User: The target is thioredoxin domain-containing protein 17 from Cicadellidae.

Target sequence: MVVKHTVEGYEEYLKLLKELEEKKAKVYILFTGSLNNQGVSWCPDCVQAEPAIEEVVNKLPDTVVFVKVLVGNREFWKDKECPFRKDKKVHLSSLPTIVKWNNPERLEGNDFANKEIIEMAFEEDL

Starting nanobody, numbered sequentially like the target: QVQLVESGGGVVQPGRSLRLSCAASGSISSIYIMGWYRQAPGKQRELVASIYVKGGDTNYADSVKGRFTISRDNSKNTMYLQMNSLKPEDTAVYYCYAFTAEEVSSWDTEFKDYWGQGTQVTVSS

Predicted starting complex, target first:
Amino acid sequence: MVVKHTVEGYEEYLKLLKELEEKKAKVYILFTGSLNNQGVSWCPDCVQAEPAIEEVVNKLPDTVVFVKVLVGNREFWKDKECPFRKDKKVHLSSLPTIVKWNNPERLEGNDFANKEIIEMAFEEDL
Amino acid sequence: QVQLVESGGGVVQPGRSLRLSCAASGSISSIYIMGWYRQAPGKQRELVASIYVKGGDTNYADSVKGRFTISRDNSKNTMYLQMNSLKPEDTAVYYCYAFTAEEVSSWDTEFKDYWGQGTQVTVSS
């Protein structure tokens, strides 16, 4: 069973990924909107993509670490100074985004409308 | 919690071989990665080799590729490092290491590091 973990915020994201990289873990990262006070994501595209993402993630082997990063609330994300947008490694422009850590491959935008494209991104681990 | 006990260190001449062992006990079902780190005097601890417990995939530092082999005996919960063609630069304290990933709930995993006490390897000409 895949190792699934959630962190929230840029600082916790940096701390976790530094640790996992030092250990040479195989890591995929989903960047998604944080939950509001009612436990619901403010990000409609993230909510729409979640069932297809979860289905594929649950097929991954336990040699993979899949990290869900809650980037913050809508105001934080929309700010042009958002650290996830300015980060030299991930340079996020939209949510949701899936990154294969230390690999140029990523899923964003319309990629999530097609389950086959999502599955192709994880093909080497399926 | 996990306990790690190393053995097999010693003093050898360059070109010779040593085999390190690390016995794991305790809550070993949550071990995700095992491996060996080393630390030479005045240097930072560095990864030597690691192995994914279930998949068996391995990773090696460039300086030891082709000379060192990591392996694991699941029946004994023991990890090994076969060190061939030893060089003076391999002189260090070698630490057995385990990284655990324990599911607490859906999407919540507790990651922990465990270290052995270390075993000295000295390669002298």
């Amino acid at each position: 069973m895949v190792v699934k973990h959630t962190v929230e915020g840029y600082e916790e994201y940096l701390k976790l990924l530094k640790e996992l990289e030092e250990k040479k873990a195989k890591v995929y990262i989903l960047f998604t909107g944080s939950l509001n006070n009612q436990g619901v994501s403010w990000c409609p595209d993230c909510v729409q993509a979640e069932p297809a993402i979860e289905e594929v993630v649950n097929k991954l082997p336990d040699t993979v670490v899949f990290v869900k990063v809650l980037v913050g609330n809508r105001e934080f994300w929309k700010d042009k100074e958002c650290p996830f947008r300015k980060d030299k490694k991930v340079h996020l422009s939209s949510l949701p985004t899936i990154v294969k850590w230390n690999n140029p491959e990523r899923l964003e935008g319309n990629d999530f409308a097609n389950k086959e494209i999502i599955e192709m991104a994880f093909e080497e681990d399926l | 919690q996990v306990q790690l006990v190393e053995s097999g260190g010693g003093v050898v001449q360059p070109g010779r071989s040593l085999r390190l062992s690390c016995a794991a006990s305790g809550s070993i079902s949550s071990i995700y990665i095992m491996g060996w780190y080393r630390q030479a005097p005045g240097k930072q601890r560095e990864l030597v080799a690691s192995i994914y417990v279930k998949g068996g995939d391995t990773n090696y530092a460039d300086s030891v590729k082709g000379r060192f082999t990591i392996s694991r005996d699941n029946s004994k919960n023991t990890m090994y490092l076969q060190m061939n063609s030893l060089k003076p630069e391999d002189t260090a304290v070698y630490y057995c290491y385990a990284f655990t990933a324990e599911e607490v709930s859906s999407w919540d995993t507790e990651f922990k590091d465990y270290w052995g006490q270390g075993t000295q390897v000295t390669v002298s000409s």

All structures and binding effects here are computed predictions, not measurements.

The binder's D108, in CDR3, only grazes target K4 and H5. Is D108L deleterious to binding?

Model: No, it is predicted to be neutral. Leucine brushes the same residues just as lightly, which suggests that this side chain contributes little. The starting design remains the reference, the best design so far, on which each mutant is built and against which it is judged.

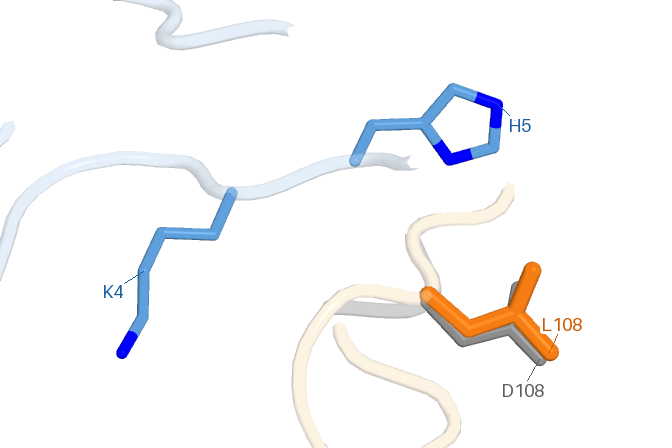
D108L beside target K4 and H5, with the old side chain gray, the new one orange and target residues blue. Each close-up shows one of several predicted models, with close polar atoms joined by dashes; the text counts only contacts that most of the models share.

User: The binder's F111, in CDR3, rests against target V3, H5 and L16. What would you anticipate from F111R?

Model: A steep decline in predicted binding, with no reliable placement on the target. Arginine probably fits poorly because it brings a charge onto a largely nonpolar patch. The reference stays.

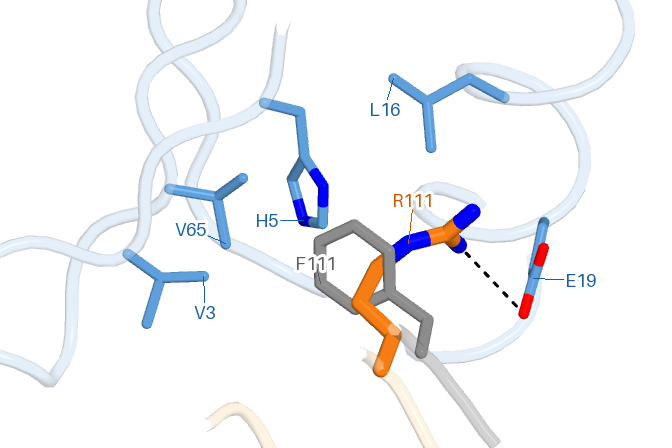
F111R with target V3, H5, L16, E19 and V65.

User: In the binder, N59 of CDR2 lies against target K24, while S106 of CDR3 skims target K4, and D108 skims K4 and H5. Does N59Y+S106D+D108L strengthen the hold?

Model: Yes, predicted binding strengthens, and this mutant becomes the reference. Y59 still meets target K24, and L108 remains peripheral. D106 forms a salt bridge with target K4, although it also approaches the like-charged E54. Elsewhere, binder I33 gains contact with target A25, and binder Y52 with target T63. Since D108L alone is neutral, the salt bridge or the larger tyrosine surface may be responsible, but their effects are not separated.

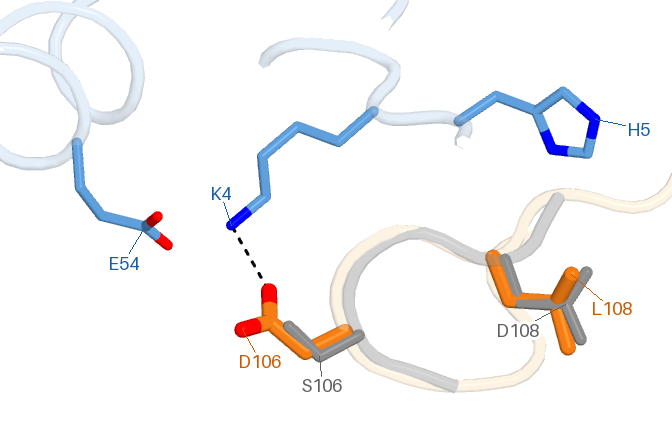
S106D and D108L with target K4, H5 and E54.

User: Back at the binder's F111, on target V3, H5 and L16, would F111Y likely compromise the hold?

Model: Yes, severely: the prediction no longer settles on a bound arrangement. Tyrosine adds only a hydroxyl, so the patch seems to have little tolerance for extra length or polarity, as arginine also suggests. F111 stays.

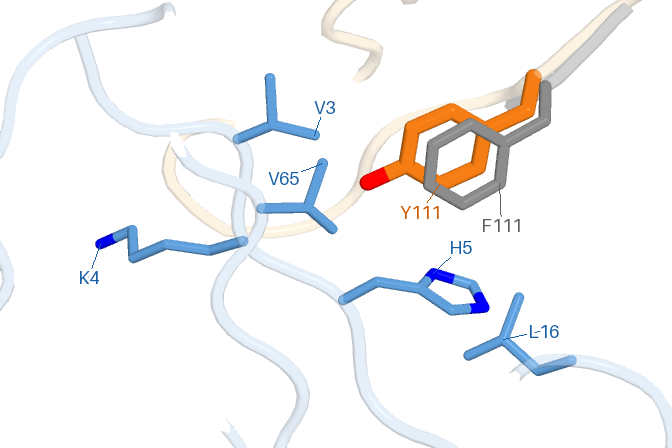
F111Y laid onto the reference pose, with target V3, K4, H5, L16 and V65.

User: The binder's Y32, in CDR1, contacts target V3, T63 and V65 and hydrogen-bonds to the T63 backbone. Is Y32D deleterious?

Model: Yes, it is predicted to be highly deleterious, and no dependable complex emerges. Aspartate is probably too short to replace the ring, and its charge would be costly to bury beside valines. Y32 is kept.

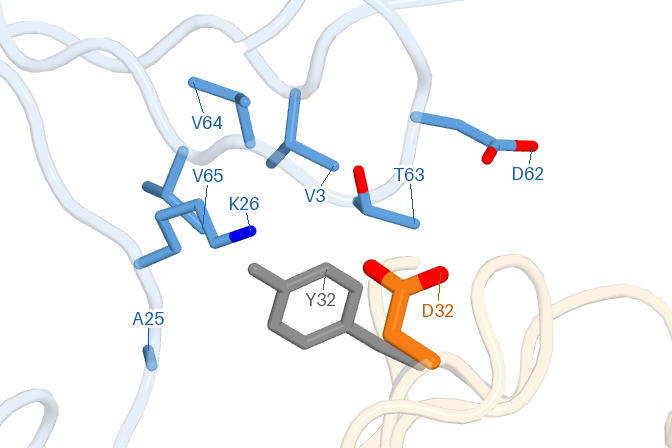
Y32D laid onto the reference pose, with target residues including V3, T63 and V65.

User: The binder's D106 pairs with target K4 and sits near target E54. What outcome would you expect from D106G?

Model: A large decline in modelled binding. Glycine hardly reaches target K4, and two other contacts disappear: binder W107 with target V57, and the packing of binder T109 against target H5. Besides removing the salt bridge, glycine may loosen this stretch of CDR3. The reference keeps D106.

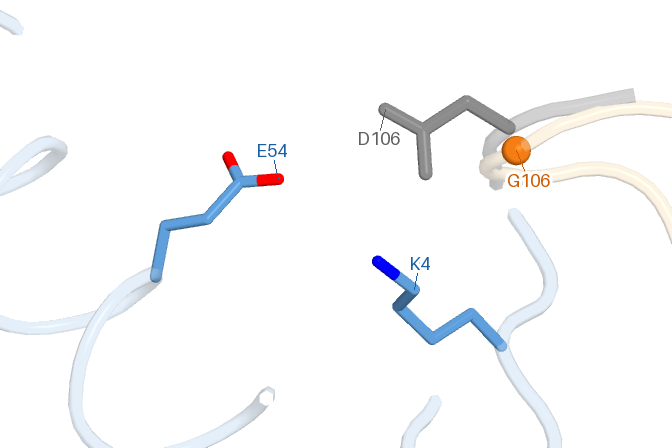
D106G with target K4 and E54.

User: The binder's W107, in CDR3, nestles among target K4, H5, E54, V57, F66 and K68. It hydrogen-bonds to E54 and, through its backbone, to target T6. Does W107Y strengthen binding?

Model: No, predicted binding gets much weaker, with no convincing docked position. The smaller ring probably cannot both fill this site and reproduce the indole's hydrogen bond. W107 stays.

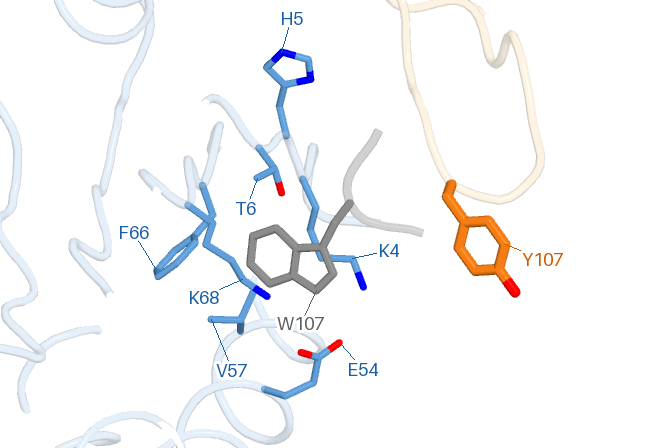
W107Y laid onto the reference pose, with target K4, H5, T6, E54, V57, F66 and K68.

User: Besides W107 in that site, the binder has K54 in CDR2, salt-bridged to target D62, and D113 in CDR3, salt-bridged to target K23 near target E19. Would K54S+W107L+D113E compromise the hold?

Model: Yes, it is expected to weaken greatly, and the model cannot place the binder with confidence. Losing the tryptophan is a plausible cause, given W107Y, but the other two mutations may contribute. None is carried forward.

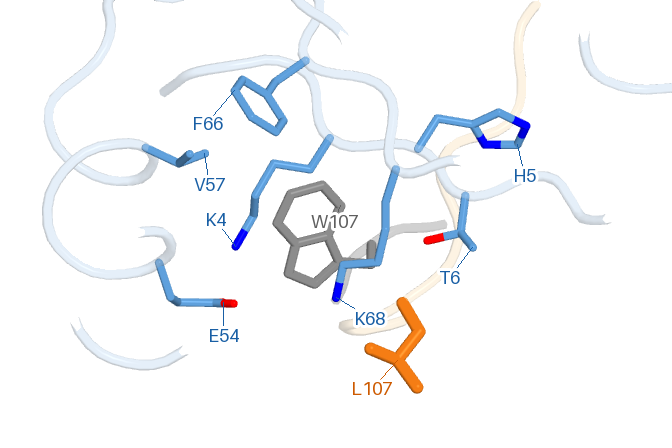
W107L laid onto the reference pose, with target residues including E54, V57 and F66.

User: The binder's Y52, in CDR2, hydrogen-bonds to the backbone of target K24 and K26 and touches A25 and T63. Is Y52H deleterious?

Model: No, it is predicted to be advantageous, and it joins the reference. Histidine keeps the bond to target K24 and the contact with A25, while binder Y32 now also reaches A25. A smaller ring may let the neighbouring loops settle better, though the contacts alone do not clearly explain the gain.

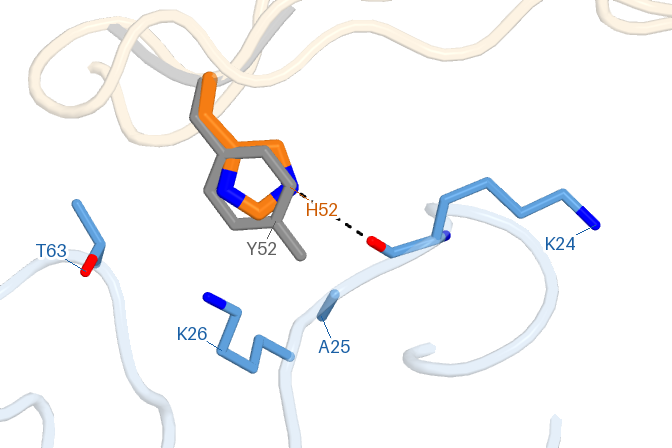
Y52H with target K24, A25, K26 and T63.

User: Binder I33 in CDR1 now touches target K23, binder K54 pairs with target D62, and binder A101 in CDR3 meets target V3. What would you anticipate from I33A+K54R+A101G?

Model: A sharp decline in computed binding, leaving no trustworthy pose. Two mutations trim nonpolar side chains, which could remove packing and loop support, while arginine keeps the charge but changes its shape. No single one can be blamed, and the reference is unchanged.

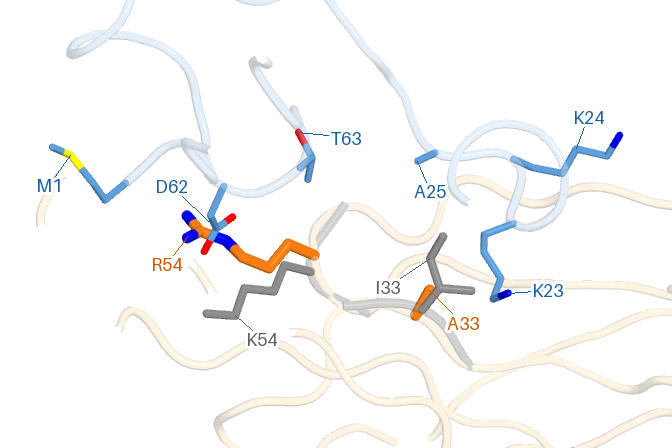
K54R and I33A laid onto the reference pose, with target residues including K23, A25 and D62.

User: The binder's Y59 lies against target K24. Does Y59I tighten the grip?

Model: No, the predicted grip is far weaker. Isoleucine still touches target K24, so the contacts leave the drop unexplained. Perhaps a flat ring suits the lysine's long chain and charged tip better than a branched side chain does. Y59 is retained.

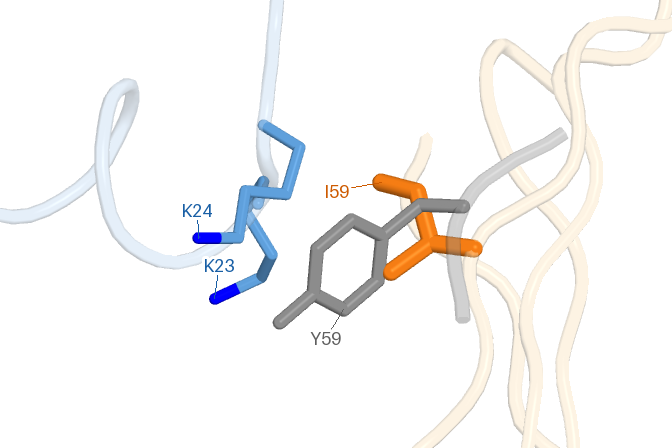
Y59I with target K23 and K24.

User: The binder's D57, in CDR2, forms a salt bridge with target K26, while its Y59 and D106 engage target K24 and K4, respectively. Would D57N+Y59N+D106Y likely compromise the hold?

Model: Yes, the predicted loss is large, and the binding mode becomes uncertain. Three target lysines have their partners changed at once, and two lose a complementary charge. That probably matters, though each mutation's share is unknown. The reference stands.

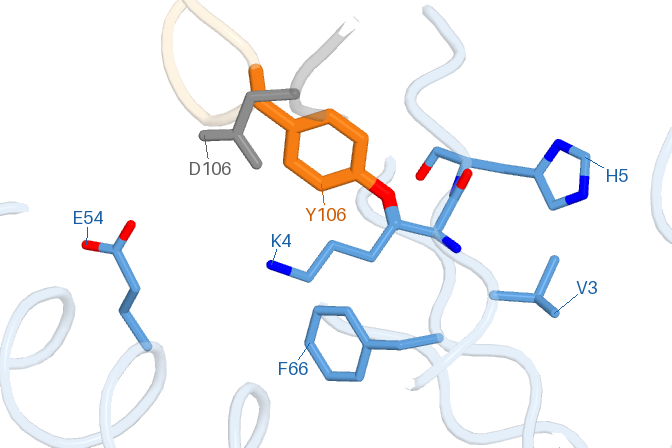
D106Y with target V3, K4, H5, E54 and F66.

User: The binder's Y32 now sits against target A25, T63 and V65, bonding to the T63 backbone. Is Y32W deleterious?

Model: No, it is neutral in the predictions. Tryptophan covers target V3, A25 and V65 and bonds to the D62 backbone instead. Binder H52 gains contact with target T63 but loses its bond to K24, and binder I33 leaves target K23. Set beside Y32D, this suggests that the position needs an aromatic ring able to donate a hydrogen bond. With no gain, Y32 stays.

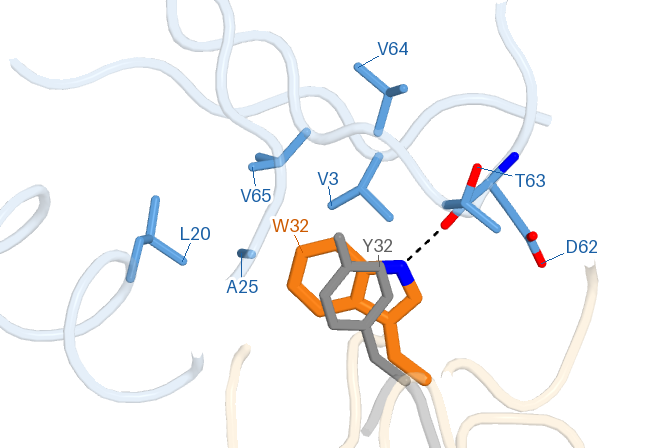
Y32W with target residues including V3, A25, D62, T63 and V65.

User: The binder's T109, in CDR3, touches target V3 and H5. Its hydroxyl bonds to the target's K4 backbone, and its own backbone bonds to H5. What would you expect from T109A?

Model: Essentially no change in predicted binding. Alanine keeps both the backbone bond and the packing with target H5. Binder E103 picks up target K4 and binder F111 picks up target V65, perhaps offsetting what is lost. The threonine side chain appears dispensable, but the reference retains it.

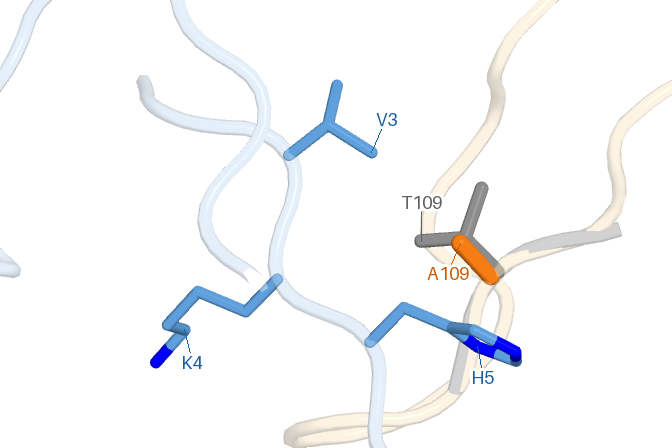
T109A with target V3, K4 and H5.

User: The binder's K54 leans on target D62 and forms a salt bridge with it. Does K54D strengthen the hold?

Model: Yes, modelled binding strengthens, making this mutant the reference. Aspartate rests against target T63 but puts a like charge near D62, and binder I33 loses contact with target K23. These changes do not readily explain the gain. The original salt bridge may be worth little, as is common when such pairs are exposed to water.

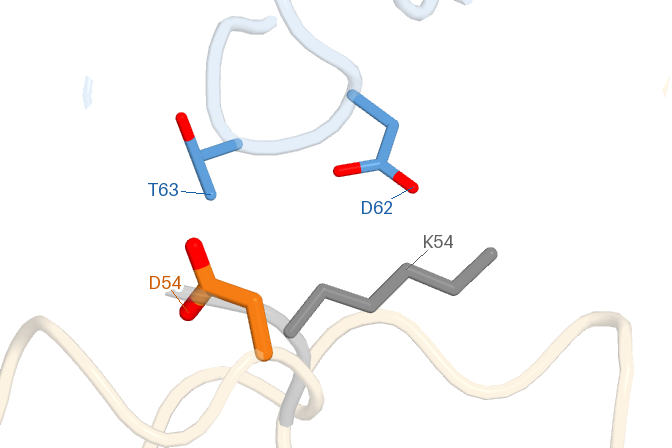
K54D with target D62 and T63.

User: Which design is best overall?

Model: The one carrying Y52H+K54D+N59Y+S106D+D108L. It is predicted to bind far better than the start, with a confidently modelled interface.

Final sequence: QVQLVESGGGVVQPGRSLRLSCAASGSISSIYIMGWYRQAPGKQRELVASIHVDGGDTYYADSVKGRFTISRDNSKNTMYLQMNSLKPEDTAVYYCYAFTAEEVSDWLTEFKDYWGQGTQVTVSS

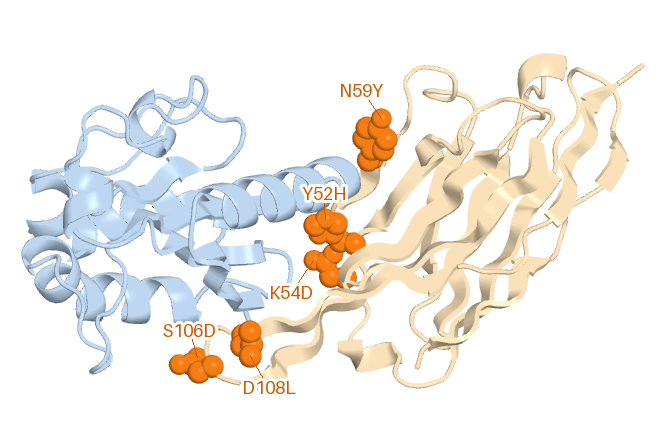
The final complex, with the target pale blue, the binder pale orange and side chains that differ from the start as orange spheres.

User: What does this target want from a binder?

Model: The predictions favor an interface carried by aromatic side chains. In CDR3, that means tryptophan at 107, against target E54, V57 and F66, and phenylalanine at 111, on target V3, H5, L16 and L20. Binder position 32 takes tyrosine or tryptophan near target V65, and position 59 favors tyrosine against target K24.

Around these, the favored design sets binder D106, D57 and D113 opposite target K4, K26 and K23, respectively, although only D106 is tested alone. Histidine at binder position 52 and aspartate at 54 are preferred for less clear reasons, while 108 tolerates leucine and 109 alanine.

The predictions argue against shrinking the binder's W107, adding polarity at 111, replacing the rings at 32 or 59 with small or branched side chains, and putting glycine at 106.